Student: How does a nanobody grip a site that mixes greasy side chains with exposed backbone and an arginine, spread over loops and short strands? That is the problem posed by the excisionase family DNA binding protein from Haloactinospora alba.

The target is: MSIPHSWPAPLLRPGDVAEVFGVTTSTVNVWVREGRLSPVVVTPGGHRRFLPDDVHTLLAAIHHQDGGGQA

The starting nanobody is: QVQLVESGGGLVQAGGSLRLSCAASGYTDSILIMGWFRQAPGKEREGVAAMFIFPERPLYADSVKGRFTISRDKGKNTVYLQMDSLKPEDTATYYCAAQYLGRGGDEEIQWGQGTQVTVSS

Folding the sequences together gives this model.
């Protein structure tokens, strides 16, 4: 796995991810359980953090699937 | 906050090896990522290698994969960069960086002073 292009930009909290997609943090948690998105760090307080690069990759994947809705 | 002390730079012939060290002190329990960037004259600073701390996961720039190895000594809050098979294009100032969770919950980054690596042909 290569160095993230976004590093050293701040990592994203689950709420930040939820905002990007317009979903709830519960949906983000489902994505984590299903392996669609993985946290790269767990803080000392036990909170998950995500790479902006991984979030962008997931966003692109979802748009690719949704892009088939119109001919 | 966090203080970083780098060492191990120098002048080496192409094909040679160097080992960089970066020791963190101070508020080290909040460190999320440690690693190295480099910057050559006239170029943008680029990431070289990073170690995510929890869980531990090393990452590398494509240009250094197979030649550089990042490792961490958990007991000393120190990361190392073993640089093998060095090339003249690896010549740069190498900066240690630590990305950590500040007191207010915001992520902050601390940079080391930089250490020069020069690879002669």
């Amino acid at each position: 796995m290569s160095i993230p292009h976004s590093w050293p930009a701040p990592l994203l909290r689950p709420g930040d991810v939820a905002e990007v997609f317009g979903v709830t943090t519960s949906t983000v948690n489902v994505w984590v359980r299903e392996g669609r998105l993985s946290p790269v760090v767990v803080t000392p307080g036990g909170h998950r953090r995500f790479l902006p690069d991984d979030v962008h990759t997931l966003l692109a994947a979802i748009h690719h699937q949704d892009g088939g809705g119109q001919a | 906050q966090v203080q970083l002390v780098e060492s191990g730079g120098g002048l080496v012939q192409a094909g040679g090896s160097l080992r960089l060290s970066c020791a963190a002190s101070g508020y080290t329990d909040s460190i999320l990522i440690m690693g190295w960037f480099r910057q050559a004259p006239g170029k943008e600073r680029e990431g070289v290698a990073a170690m995510f701390i929890f869980p531990e996961r090393p990452l590398y720039a494509d240009s250094v994969k197979g030649r550089f190895t990042i490792s961490r000594d958990k007991g000393k809050n120190t990361v190392y960069l073993q640089m093998d098979s060095l090339k003249p294009e690896d010549t740069a100032t190498y900066y240690c960086a630590a990305q950590y969770l500040g007191r207010g919950g915001d992520e902050e980054i601390q940079w080391g002073q930089g250490t020069q690596v020069t690879v002669s042909s």

Tutor: It has to cover nonpolar surface while giving buried polar groups a partner. Structures and binding changes alike reflect a model's predictions for each variant, not measurements. Numbering runs sequentially along each chain, without an antibody scheme, and each trial is compared with the best design so far, the incumbent.

Student: What does E107D/I109P do in CDR3?

Tutor: It is computed to be neutral, so the start remains the incumbent. Binder Glu107 lies against target Pro10 and Leu11, hydrogen-bonds to the Leu11 backbone and forms a salt bridge with Arg49. Aspartate only grazes Pro10, and the new proline largely gives up isoleucine's contact with target Pro8. New contacts from binder Gln99 and Leu101 may compensate.

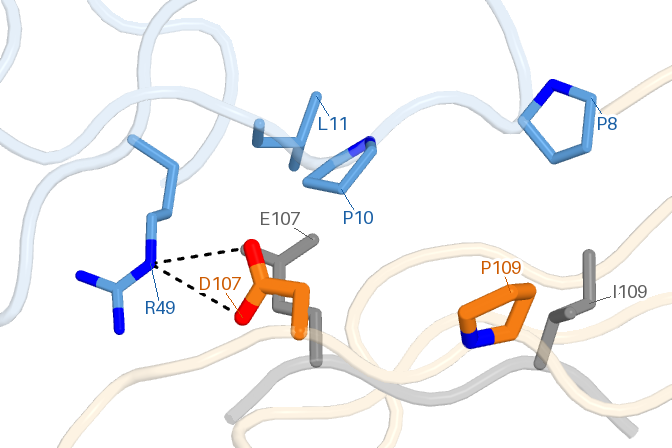
E107D/I109P, with old side chains in gray, new ones in orange, and target Pro8, Pro10, Leu11 and Arg49 in blue. The close-ups each come from a single predicted structure, whose polar contacts are dashed; the discussion ignores those that don't recur across predictions.

Student: And P55I, in CDR2?

Tutor: Predicted binding is about the same, and the edit is dropped. Isoleucine rests on target Val40, which proline only brushes, but the pose shifts and other contacts are traded, including the loss of a backbone hydrogen bond between binder Phe54 and target Val42.

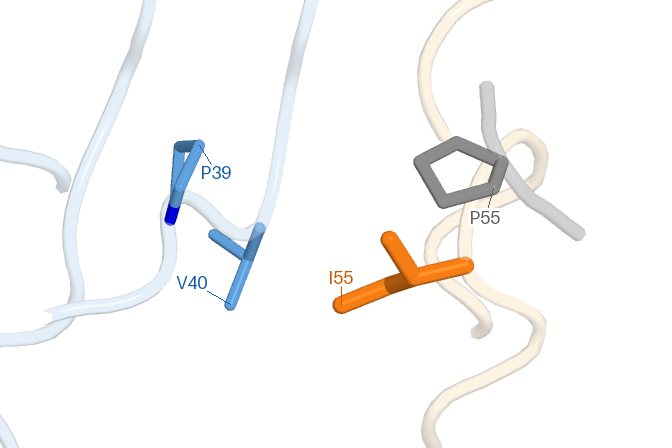
P55I beside target Pro39 and Val40.

Student: What about P55L/E107F?

Tutor: The pair is predicted to impair binding. No reliable pose emerges, so contacts cannot explain it. Phenylalanine cannot supply glutamate's polar bonds, but either edit could be responsible.

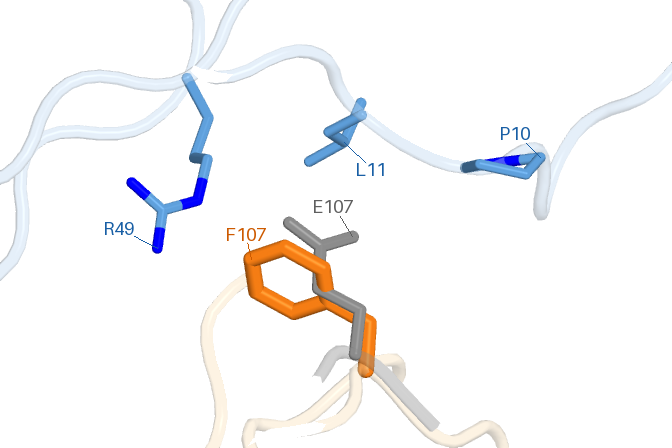
E107F near target Pro10, Leu11 and Arg49.

Student: How does I33L fare in CDR1?

Tutor: It is computed to be unfavorable. Binder Ile33 sits against target Trp7 and Leu11, whereas the leucine variant cannot be placed with confidence. Both residues are greasy, so shape probably matters here.

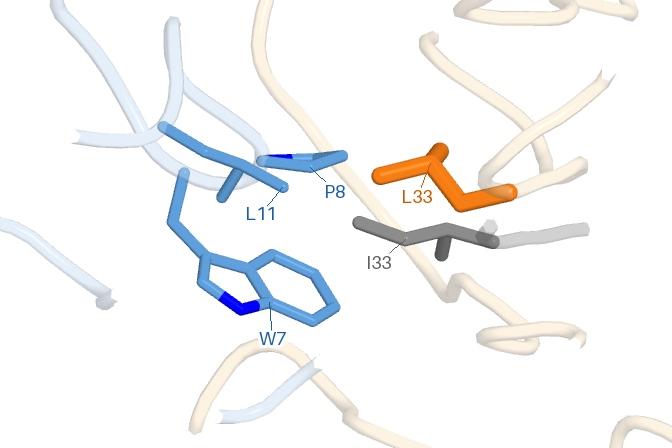
I33L with target Trp7, Pro8 and Leu11.

Student: And Q99I, in CDR3?

Tutor: It is predicted to impair binding. Binder Gln99 hydrogen-bonds to target Trp7 and the Ala9 backbone. Isoleucine's side chain can do neither, a plausible cause, though its pose is uncertain.

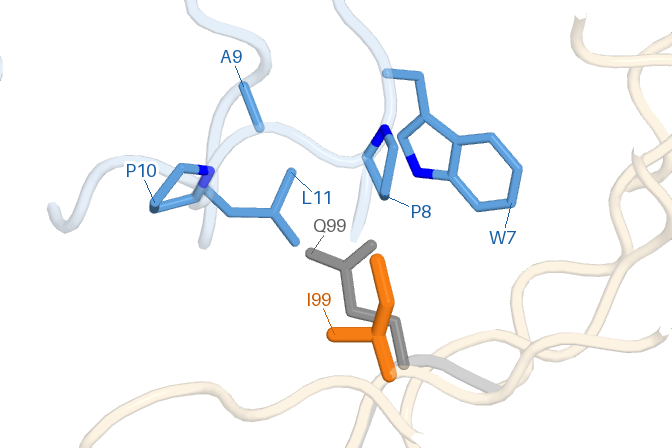
Q99I beside the target stretch from Trp7 to Leu11.

Student: What happens with A50I/L59V in CDR2?

Tutor: This is predicted to improve binding and becomes the incumbent. Binder Ala50 touches only target Trp7, while isoleucine also reaches Ile3 and Pro4. Binder Val59 keeps leucine's contact with target Met1 and exchanges Pro4 for Ser2 and Ile3. Fuller packing may outweigh the losses, which include hydrogen bonds from binder Tyr60 and Lys65, but neither edit can take sole credit.

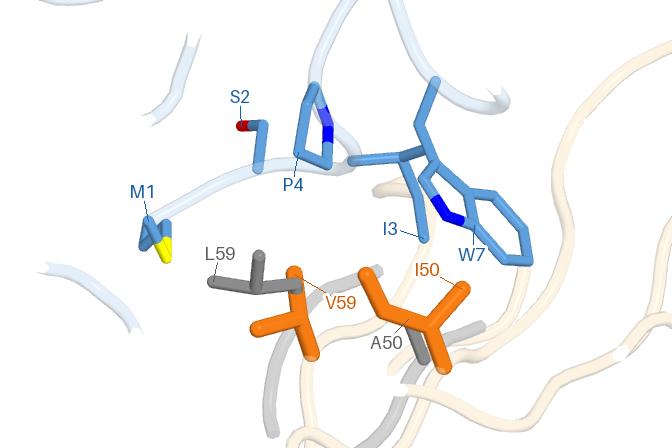
A50I/L59V against target Met1, Ser2, Ile3, Pro4 and Trp7.

Student: What of F54N, also in CDR2?

Tutor: It is computed to be favorable and is carried forward. Asparagine gives up phenylalanine's contact with target Pro44, keeps the backbone hydrogen bond to Val42, and adds another from its side chain to that residue's backbone. The amide likely helps secure the target's strand edge, and binder Leu32, Phe52 and Leu101 gain contacts along it.

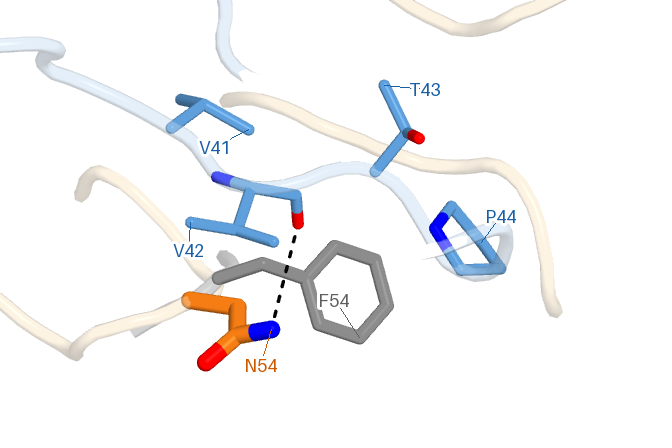
F54N along target Val41, Val42, Thr43 and Pro44.

Student: And V59M?

Tutor: That edit is predicted to impair binding. Methionine touches target Pro4 in place of Ile3. Binder Tyr60 regains its backbone bond, but binder Ile50 loses target Ile3 and binder Phe52 loses target Met1. The longer side chain may hold the target's N-terminus away from them.

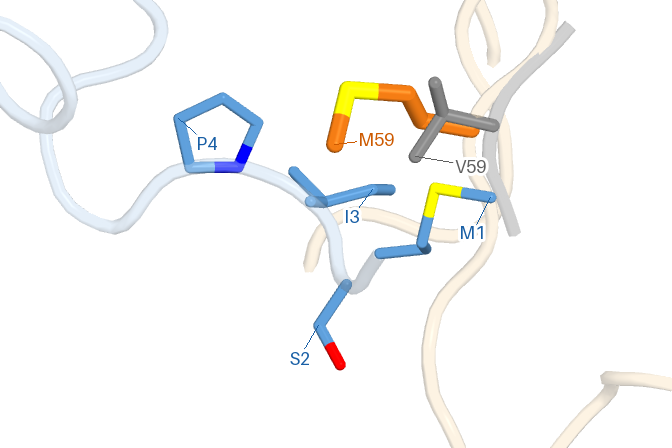
V59M beside target Met1 through Pro4.

Student: What does P55D do?

Tutor: It is computed to be strongly unfavorable, with no dependable pose. Binder Pro55 sits near target Val40, where isoleucine was tolerated earlier, so a charge beside that nonpolar side chain may be costly.

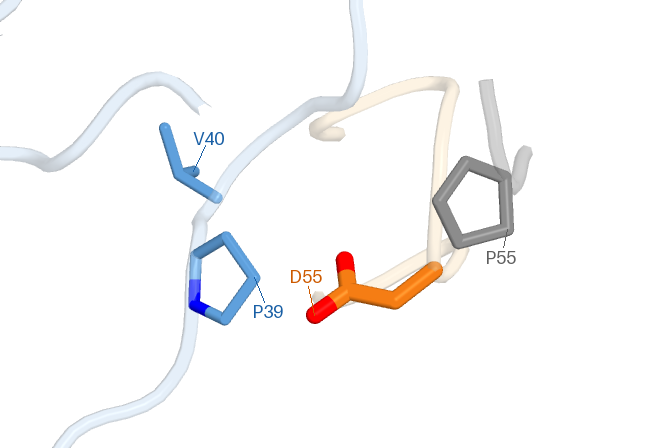
P55D near target Pro39 and Val40.

Student: How about E107D on its own?

Tutor: In this incumbent it is predicted to impair binding. Aspartate keeps the hydrogen bond and salt bridge but stops leaning on target Leu11, suggesting that glutamate's extra methylene is useful. The earlier neutral result involves a second edit and a different background.

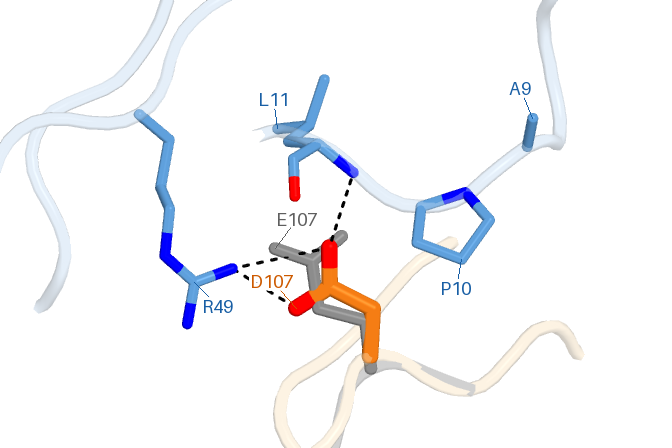
E107D with target Pro10, Leu11 and Arg49.

Student: And S30D/E107K, spanning CDR1 and CDR3?

Tutor: The pair is predicted to impair binding greatly, and no trustworthy pose remains. Lysine puts a positive charge where glutamate pairs with target Arg49, so repulsion is plausible. The new aspartate, replacing a serine that skims target Pro44, may also contribute.

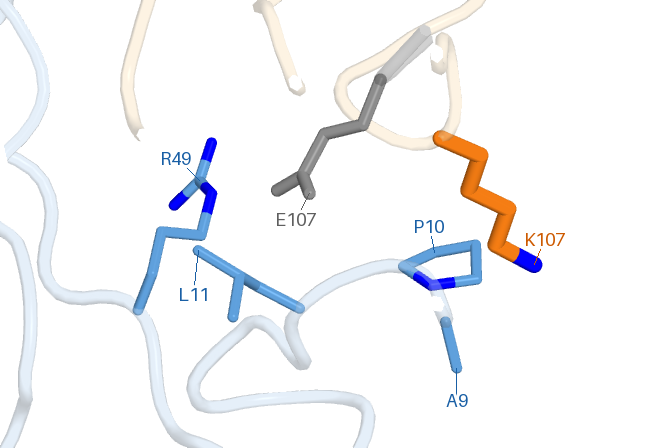
E107K near target Pro10, Leu11 and Arg49.

Student: What comes of V59G?

Tutor: It is computed to be strongly favorable and joins the incumbent. Valine contacts target Met1, Ser2 and Ile3, while glycine hardly touches that stretch. However, binder Arg57 now meets target Met1, binder Tyr60 pairs with the Met1 backbone, and binder Gln99 bonds to the backbone of target Pro8. Removing the side chain seems to let the target's N-terminus settle against the nanobody. The gain comes even though binder Glu107 loses its salt bridge.

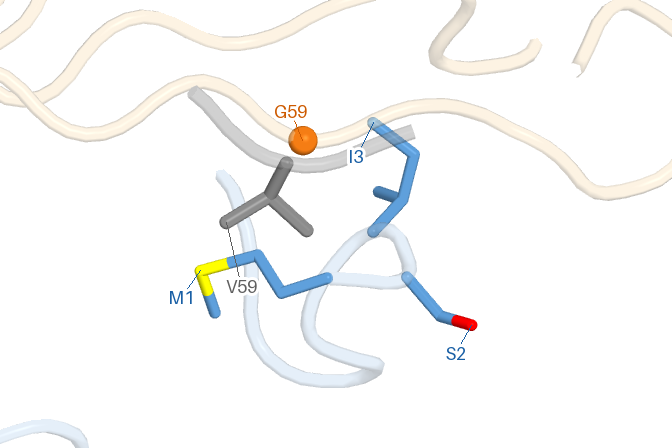
V59G beside target Met1, Ser2 and Ile3.

Student: And S30H/G59N?

Tutor: Together they are predicted to impair binding sharply. Binder His30 reaches target Pro44, and binder Asn59 touches target Met1 and bonds to the Ser2 backbone. The salt bridge returns too, but binder Phe52 loses target Met1 and binder Gln99 loses target Pro8. That fits a need for space at binder position 59, although the edits are not separated.

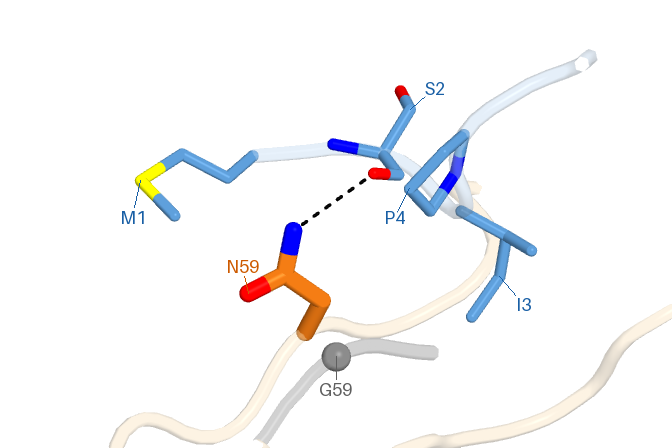
G59N with target Met1 through Pro4.

Student: What about L101I in CDR3?

Tutor: It is computed to be neutral and is not kept. Both isomers rest on target Thr43, a contact that appears to tolerate either shape.

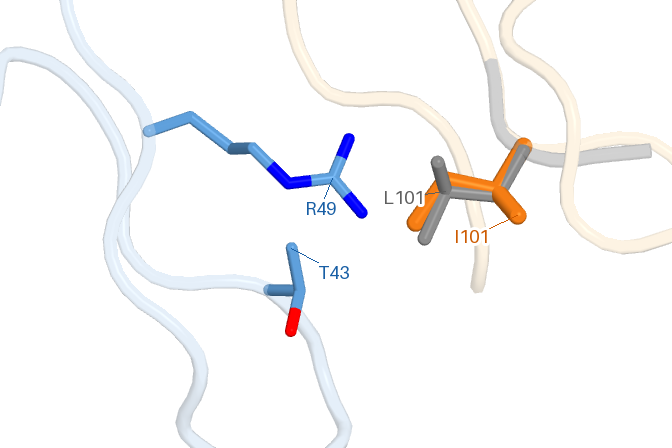
L101I near target Thr43 and Arg49.

Student: And L101H/E107I?

Tutor: That combination is computed to be unfavorable. Histidine exchanges contact with target Thr43 for a hydrogen bond to Arg49. Isoleucine still covers target Pro10 and Leu11 but cannot bond to the Leu11 backbone, and binder Gln99 loses its bond to target Trp7. Those polar losses may explain the result, though neither edit is isolated.

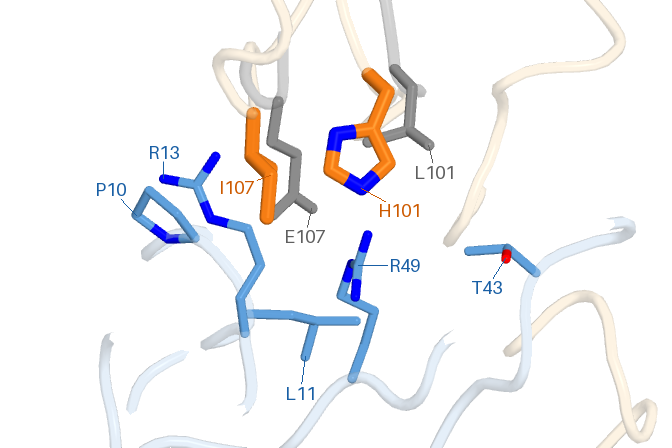
L101H/E107I among target Pro10, Leu11, Thr43 and Arg49.

Student: How does F52D fare in CDR2?

Tutor: It is predicted to impair binding severely. Binder Phe52 nestles among target Met1, Val40, Val41 and Leu51. The variant has no convincing pose, probably because a small, charged group is poorly suited to that hydrophobic cluster.

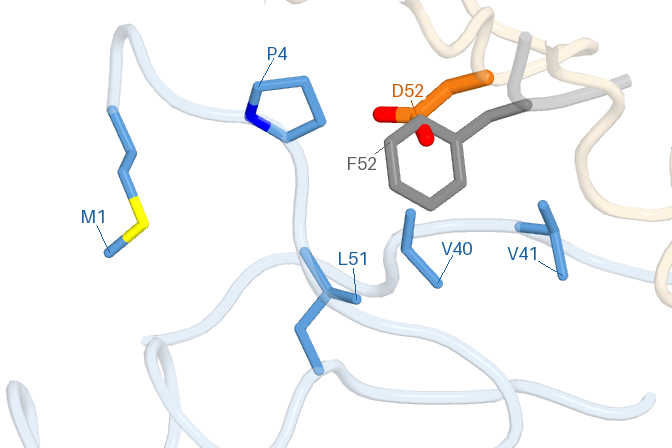
F52D amid target Met1, Val40, Val41 and Leu51.

Student: What about P58V/E107L, in CDR2 and CDR3?

Tutor: It is computed to be strongly unfavorable. Valine makes a backbone hydrogen bond with target Met1, which proline scarcely meets, and binder Gly104 and Gly105 gain bonds to target arginines. Leucine keeps glutamate's packing but loses its bond to the target Leu11 backbone. That may contribute, but the contacts do not explain so large a drop.

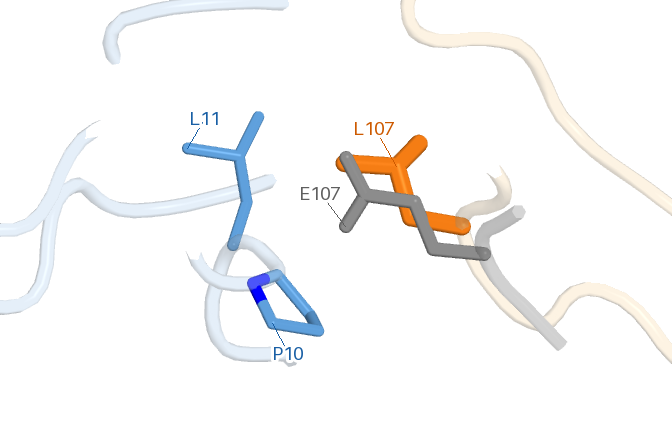
E107L against target Pro10 and Leu11.

Student: And L32I/P58L, in CDR1 and CDR2?

Tutor: Predicted binding is essentially unchanged, so the incumbent stays. Binder Leu58 gains a backbone bond with target Met1, while binder Ile32 keeps target Val41 but loses Thr43, and binder Glu107 loses its packing against target Leu11. The changes may cancel.

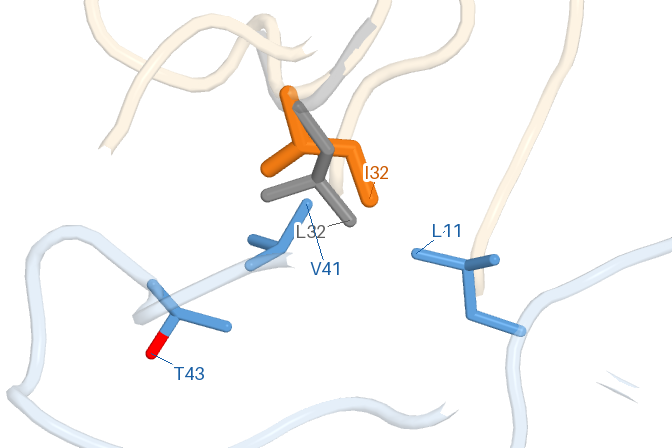
L32I with target Leu11, Val41 and Thr43.

Student: What does N54I do?

Tutor: It is predicted to impair binding greatly. The backbone pairing with target Val42 survives, but the side-chain hydrogen bond disappears. Asparagine outperforms both phenylalanine and isoleucine here, which points to its amide as the useful feature.

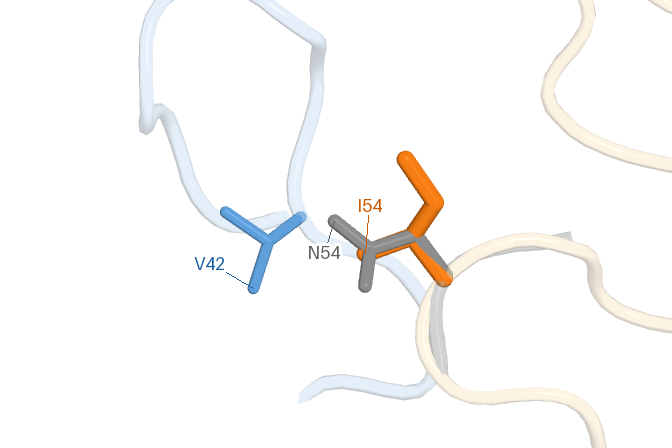
N54I beside target Val42.

Student: Which design comes out best overall?

Tutor: The one carrying A50I/F54N/L59G, which is predicted to bind far better than the start.

Its sequence is: QVQLVESGGGLVQAGGSLRLSCAASGYTDSILIMGWFRQAPGKEREGVAIMFINPERPGYADSVKGRFTISRDKGKNTVYLQMDSLKPEDTATYYCAAQYLGRGGDEEIQWGQGTQVTVSS

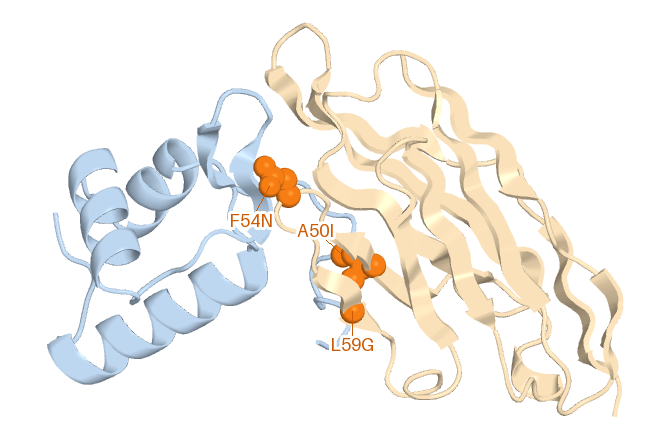
The final complex, with the target in pale blue, the binder in pale orange and the A50I/F54N/L59G positions as orange spheres.

Student: So what does this target want from a binder?

Tutor: The predictions favor a hydrophobic core with hydrogen bonds to the target's backbone around it. Binder Ile33, framework Phe37 and Ile50 surround target Trp7, while binder Phe52 fills the cluster of target Met1, Val40, Val41 and Leu51. Binder Asn54, Gln99 and Glu107 offer polar side chains to the backbone of target Val42, Pro8 and Leu11, respectively. Glutamate's reach and hydrogen bond appear to count for more than its salt bridge. Glycine is favored at binder position 59, apparently leaving room for the target's N-terminus to pair with binder Tyr60.

On the binder, the predictions argue against aspartate at 52 or 55, leucine at 33, bulk at 59, and greasy replacements at 54 or 99. They also favor leaving Glu107 alone, though most of that evidence comes from paired edits. An added contact is expected to help most when it leaves the neighboring ones intact.